A lysine on one helix of this YciI-like protein from Pseudomonadota stood out in the binding site, since all three CDRs of the starting nanobody met it. The site ran from there over a short helix to a strand. All structures and binding effects below were computed, and none were measured.

Target: MKNIFVVILRYIVPIETIDEYRSAHLNFLDHLYTKGVFITSGTQNPRSGGIMLAKAENRSALKTILAEDPFNVHNLAEYQIIEFTPTRYSEKFKAILDETQ

Starting nanobody: EVQLVESGGGLVQPGGSLRLSCAASGVTFSDSQMGWFRQAPGKGREFVATHTSIGGRGRTNYADSVKGRFTISRDNAGNSVYLQMNSLRAEDTAVYYCLFRDLSGDYWSGQYAYWGQGTQVTVSS

Folding the sequences together gives this model.
């Protein structure tokens, strides 16, 4: 069972610059949703950054993936990576963690 | 203290070549990104190329405008980065800045990335 990662982005450039790269960032996320890396993601409210919930083999694998984010490549955001092992969860979330019957 | 020392800029004719170098000191060789951004007069700072090392594996990224003409490389110790610039064009004229970002740990502080002072590249006939 893979661990869960919370990734918190904080924008470090004006929102206009973020918007310039937003399409590329969203394409990056879409690719990783297809691969099953990201569970969910969204813009912080108020709009100061983003949050992503991910499953990855390990921390190094996730960091390799995140390094290719256009927001990272272009130095537009800070990243905080928090790894945890789920010990309690709702029944619906259990399906995300494990498929075995 | 992290310090970045840039060299290799100059004046060159269109179609010519230059090799930029950036030596970093005061850094721990680990998960990190080094690379180059440039700024032409009256324009914002533009991404050129990066070399990113995570878990001992390197990856490169290039701006579309320089793909096939520029090559970024990094020495085995990881403290120096180079930009080989071939087939230079007038639009490559800019101040080129070296970047270092520490990607070790779980906090990637972009606002505290280290930048060099810049080296001027001028492409003119």
């Amino acid at each position: 069972m893979k661990n869960i990662f919370v990734v918190i982005l904080r924008y470090i450039v004006p929102i206009e610059t973020i918007d310039e790269y937003r399409s590329a960032h969203l394409n990056f996320l879409d690719h990783l949703y297809t691969k099953g890396v990201f569970i969910t993601s969204g813009t912080q409210n108020p709009r100061s950054g983003g949050i992503m919930l991910a499953k990855a083999e390990n921390r190094s694998a996730l960091k390799t993936i995140l390094a290719e984010d256009p927001f990272n490549v272009h130095n537009l955001a800070e990243y905080q990576i928090i790894e945890f092992t789920p010990t309690r969860y709702s029944e619906k979330f259990k399906a995300i963690l494990d498929e075995t019957q | 203290e992290v310090q970045l020392v840039e060299s290799g800029g100059g004046l060159v004719q269109p179609g010519g070549s230059l090799r930029l170098s950036c030596a970093a000191s005061g850094v721990t060789f680990s998960d990190s990104q080094m690379g180059w951004f440039r700024q032409a007069p009256g324009k914002g700072r533009e991404f050129v190329a990066t070399h990113t090392s995570i878990g001992g594996r390197g990856r490169t990224n290039y701006a579309d405008s320089v793909k096939g003409r520029f090559t970024i490389s990094r020495d085995n110790a990881g403290n120096s980065v180079y930009l080989q610039m071939n087939s230079l064009r007038a639009e490559d004229t800019a101040v080129y800045y070296c970047l270092f970002r520490d990607l070790s740990g779980d906090y990637w502080s972009g606002q505290y990335a280290y930048w060099g002072q810049g080296t001027q590249v001028t492409v003119s006939s």

That lysine was K63. Numbering is sequential along each chain, not an antibody scheme. Changed positions are the binder's, and the residues they touched are the target's. Each mutant was built on, and compared with, the best design so far.

## Mutant 1

I became S at position 54 (CDR2), and D became N at position 106 (CDR3). I54 had rested against K63 and T64. D106 had lain against R59 and I81, salt-bridging the former and pairing backbones with the latter. The predicted effect was negative, with no reliable pose. Lost nonpolar surface, lost charge or both could explain it.

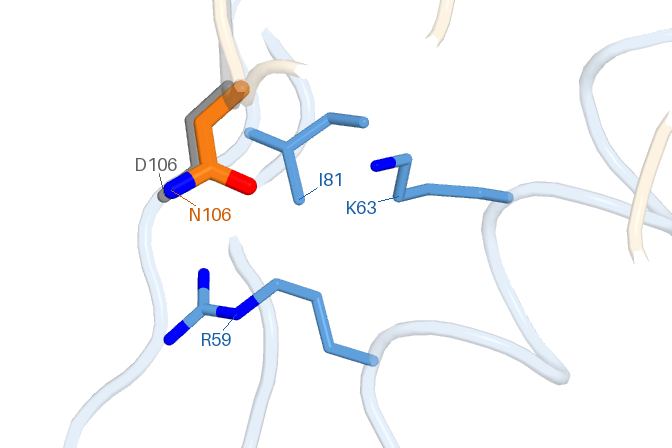
D to N at position 106 near target R59, K63 and I81, with the old side chain gray, the new one orange and target residues blue. The close-ups each come from a single predicted structure, whose polar contacts are dashed; the discussion ignores those that don't recur across predictions.

## Mutant 2

The changes were I to R at position 54, G to D at position 105 and W to S at position 108. Besides I54's helix contacts, G105 had grazed K63, while W108 had nestled among K63, L66, A67, N72, Y79 and I81, pairing backbones with Y79. This was computed to be strongly unfavorable, and the pose was uncertain. Serine could hardly fill tryptophan's space, though the other changes may also have hurt.

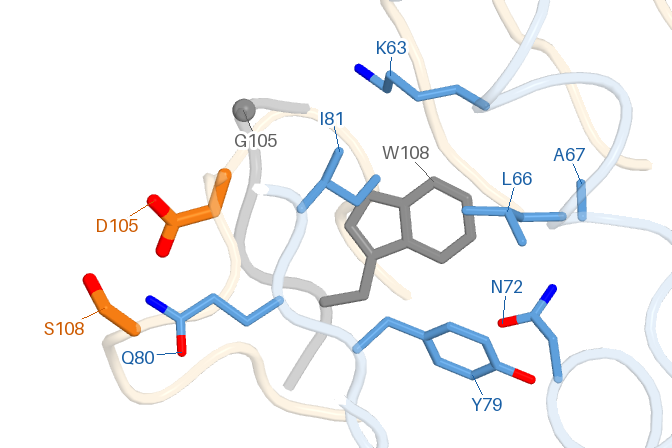
W to S at position 108 and G to D at position 105, laid onto the earlier pose near target K63, L66, A67, N72, Y79 and I81.

## Mutant 3

I to E at position 54 alone replaced the side chain touching K63 and T64. The predicted effect was strongly negative. No dependable pose emerged despite the nearby positive charge, suggesting that this spot preferred nonpolar contact.

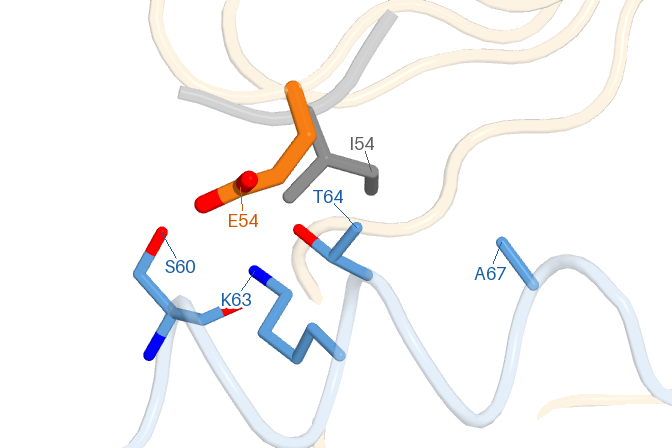
I to E at position 54, laid onto the earlier pose near target S60, K63, T64 and A67.

## Mutant 4

D to P at position 106 altered the partner of R59 and I81. It was computed to be unfavorable, leaving the pose unsettled. Proline lacks both the charge and the backbone NH, so either interaction could have suffered.

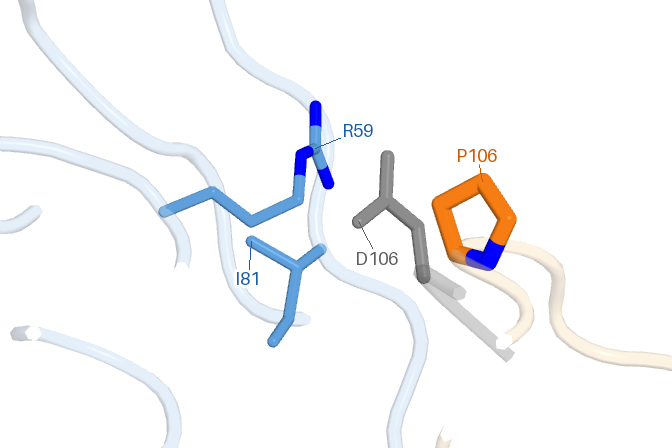
D to P at position 106 beside target R59 and I81.

## Mutant 5

G to P at position 105 replaced a residue that only skimmed K63. The predicted effect was negative, without a trustworthy pose. The loop may have needed glycine's backbone freedom.

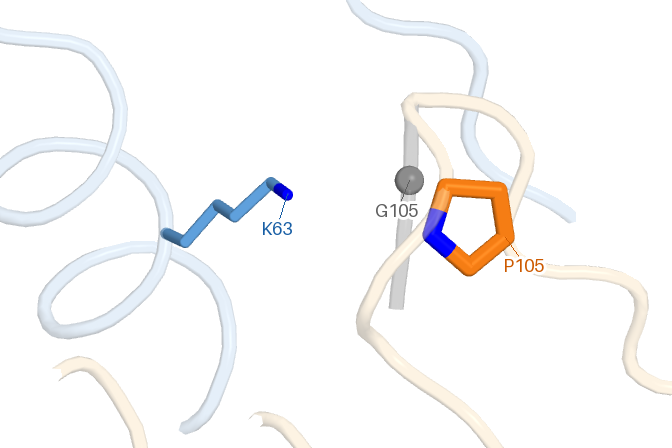
G to P at position 105 beside target K63.

## Mutant 6

This combined D to I at position 31 (CDR1), G to R at position 105 and D to V at position 106. D31 had salt-bridged K63, G105 had brushed it, and D106 had engaged R59 and I81. The set was computed to be very unfavorable, with no firm placement. Removing acids and adding arginine probably suited this positive patch poorly.

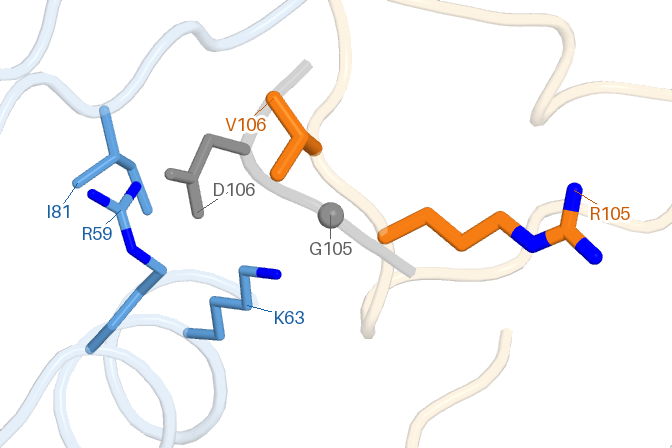
D to V at position 106 and G to R at position 105 near target R59, K63 and I81.

## Mutant 7

The changes were T to D at position 50 (CDR2), D to N at position 106 and A to P at position 113 (CDR3). T50 had lightly touched V73, A113 had grazed N75, and D106 had held R59 and I81. The predicted effect was neutral.

N106 hydrogen-bonded to R59 and kept its I81 contacts, so the charge appeared dispensable here. D50 brushed V73 and N75, while P113 made no lasting contact. Gains, including a bond from binder Q33 to N75, perhaps offset losses, including binder F47's contact with V73 and H74.

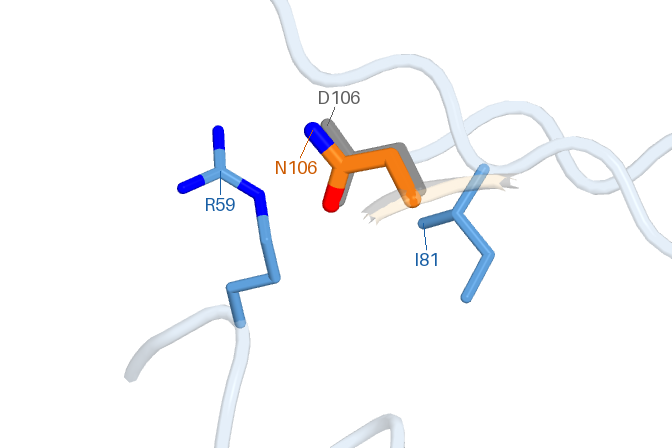
D to N at position 106 beside target R59 and I81.

## Mutant 8

T to S at position 50 came with L to Y at position 103 (CDR3). T50 had skimmed V73, and L103's backbone had hydrogen-bonded to K63. Computed binding was essentially unchanged.

S50 had no stable contact, while Y103 kept the backbone bond and added a hydrogen bond to N72. K63 swapped its salt bridge from binder D31 to D106, and binder I54 left T64, so gains and losses may have cancelled.

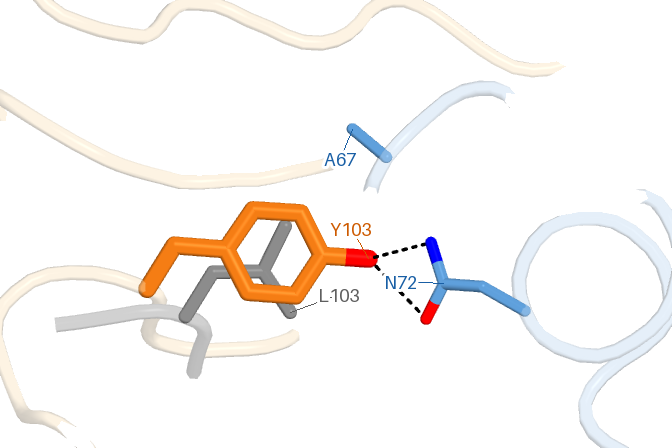
L to Y at position 103 near target A67 and N72.

## Mutant 9

I became Q at position 54, and G became D at position 105. I54 had leaned on K63 and T64, and G105 had just reached K63. The predicted effect was sharply negative, and the pose doubtful. Either change could have been responsible, as earlier single changes at both positions had fared poorly.

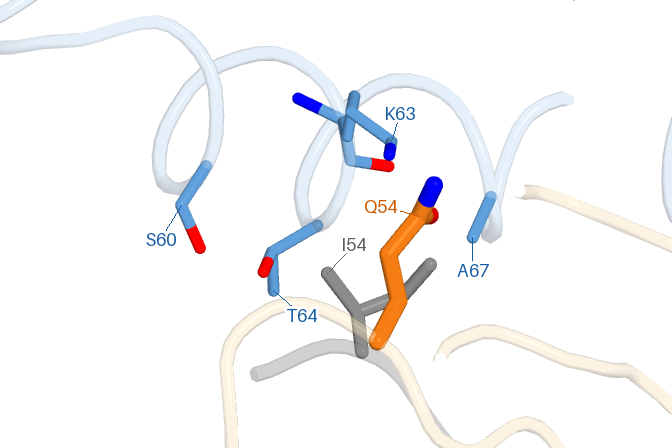
I to Q at position 54, laid onto the earlier pose near target S60, K63, T64 and A67.

## Mutant 10

Y to L at position 107 (CDR3) replaced a ring that lay against Q80 and hydrogen-bonded to E78. The change was computed to be neutral. L107 kept only the Q80 contact, suggesting that the hydrogen bond had contributed little.

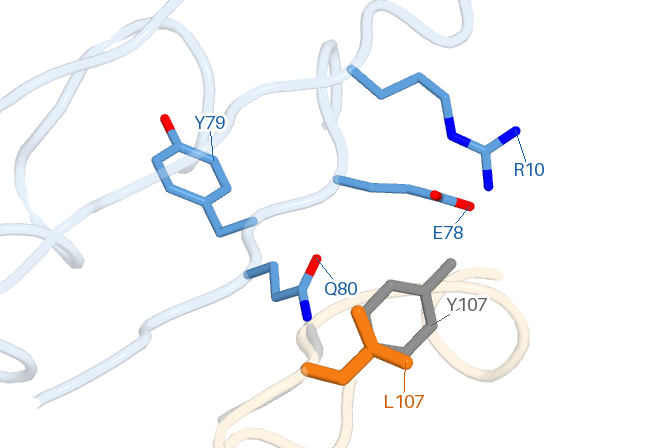
Y to L at position 107 near target R10, E78, Y79 and Q80.

## Mutant 11

G to L at position 105 added bulk where glycine had grazed K63. It was computed to be unfavorable, with no clear pose. As with proline, tight space or a glycine-dependent turn could explain this.

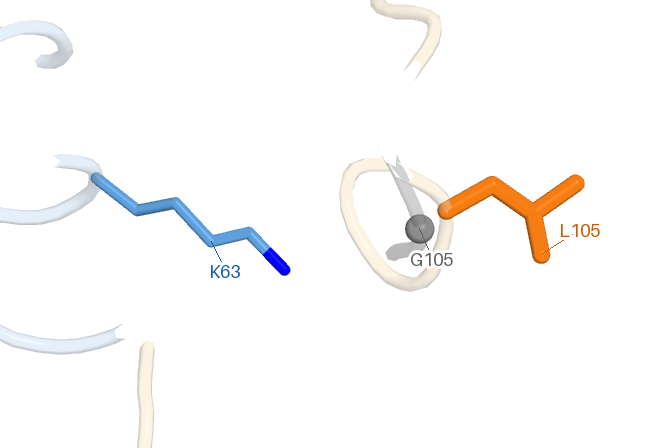
G to L at position 105 beside target K63.

## Mutant 12

R to F at position 101 (CDR3) accompanied D to E at position 106. R101 had hydrogen-bonded to N72, N75 and the A77 backbone, and D106 had engaged R59 and I81. The predicted effect was heavily negative, and placement was unreliable. Phenylalanine's ring could not donate those bonds, and the longer acid may have fitted badly.

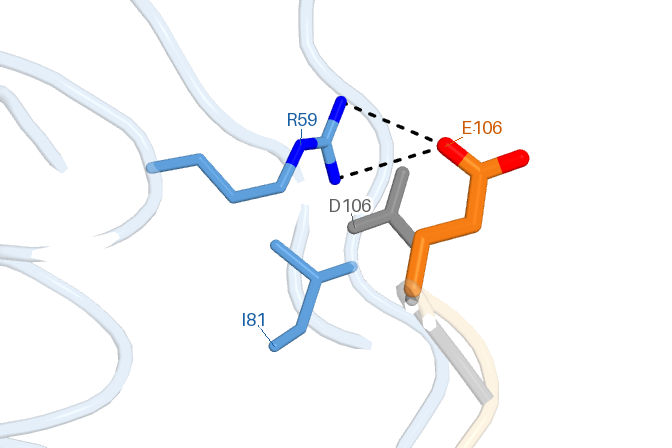
D to E at position 106 beside target R59 and I81.

## Mutant 13

The changes were Y to L at position 107, S to T at position 109 and A to R at position 113. Y107 had touched Q80, both Y107 and S109 had hydrogen-bonded to E78, and A113 had brushed N75. The set was computed to be favorable and became the best design so far.

L107 stayed against Q80, T109 rested on E78, and R113 lay along N75 and hydrogen-bonded to it, though binder R101 lost its A77 bond. Since L107 alone had been neutral, the gain probably involved T109, R113 or both.

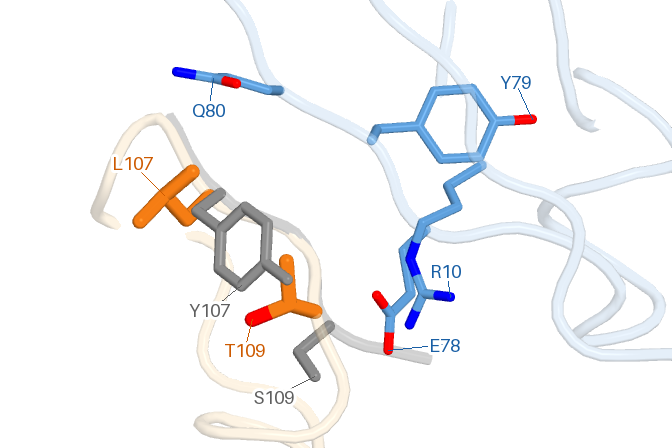
Y to L at position 107 and S to T at position 109 near target R10, E78, Y79 and Q80.

## Mutant 14

L to I at position 103 altered a residue whose backbone bonded to K63. The predicted effect was positive, and the change was carried forward.

That bond persisted. Elsewhere, binder Q33 bonded to N72, R101 reached the N72 backbone, and R113 salt-bridged E78. The branched side chain may have helped indirectly by shaping CDR3.

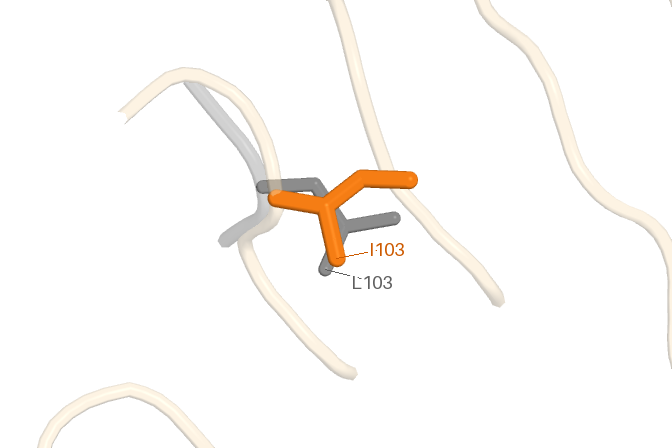
L to I at position 103, with no target residue close enough to be drawn.

## Mutant 15

L became S at position 99 (CDR3), and I became W at position 103. L99 had barely reached N75, and I103 had held K63 through its backbone. The pair was computed to be highly unfavorable, with no credible pose. Tyrosine had been tolerated at 103, so aromatic character alone seemed an unlikely cause. Tryptophan's greater bulk or lost loop support from L99 remained possible.

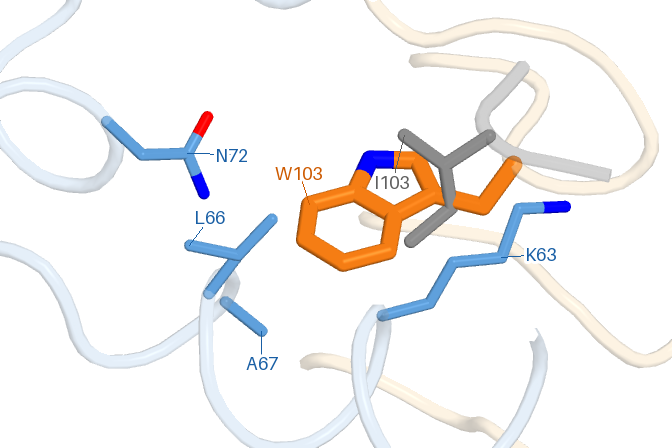
I to W at position 103 near target K63, L66, A67 and N72.

## Mutant 16

R to K at position 101 was paired with G to S at position 110 (CDR3). R101 had touched N75 and bonded to N72's side chain and backbone, while G110's backbone had bonded to E78. The predicted effect was positive, and both changes were kept.

K101 retained the N72 bonds, and S110 added a side-chain bond to E78. Binder R113 traded its E78 salt bridge for a bond to the A77 backbone, and binder Q33 reached the A67 backbone. This rearranged network plausibly helped, though neither change was tested alone.

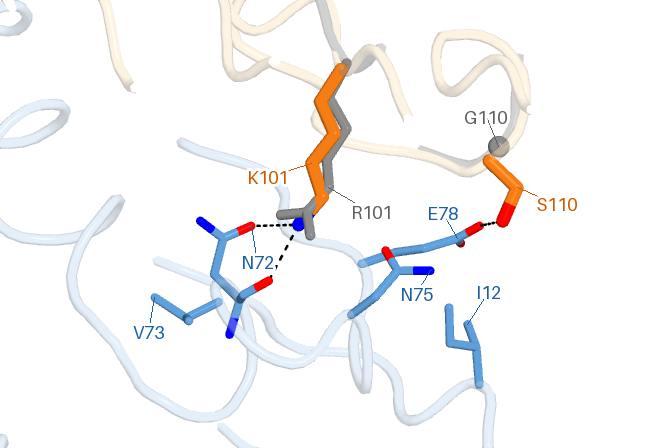
R to K at position 101 and G to S at position 110 near target I12, N72, V73, N75 and E78.

## What the target wanted

Mutant 16 was the best overall, with a confidently modelled interface and far better predicted binding than the start. It carried K101, I103, L107, T109, S110 and R113.

Final nanobody: EVQLVESGGGLVQPGGSLRLSCAASGVTFSDSQMGWFRQAPGKGREFVATHTSIGGRGRTNYADSVKGRFTISRDNAGNSVYLQMNSLRAEDTAVYYCLFKDISGDLWTSQYRYWGQGTQVTVSS

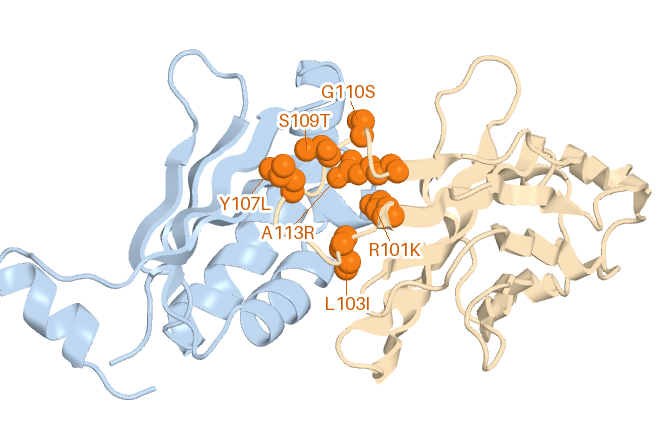
The final complex, with the target pale blue, the binder pale orange and side chains that differ from the start as orange spheres.

The predictions favored a CDR3 paired with the target's strand. Binder W108 sat between helix and strand, and D106 faced target R59, with N tolerated in one combination. Nonpolar I54 covered target K63 and T64, while the backbone of binder residues 103 to 105 bonded to K63, with I preferred at 103 and G at 105.

Around target N72, N75 and E78, the predictions favored hydrogen-bond donors such as binder K101, S110 and R113, alongside L107 and T109 against the strand. Binder F37 and F47 covered target H74, and binder R59 and N61 held target E68, although these four were never varied.

The clearest things to avoid were E at 54, P or L at 105, and P at 106. Other polar residues at 54, F at 101, W at 103 and S at 108 also looked risky, but appeared only alongside other changes.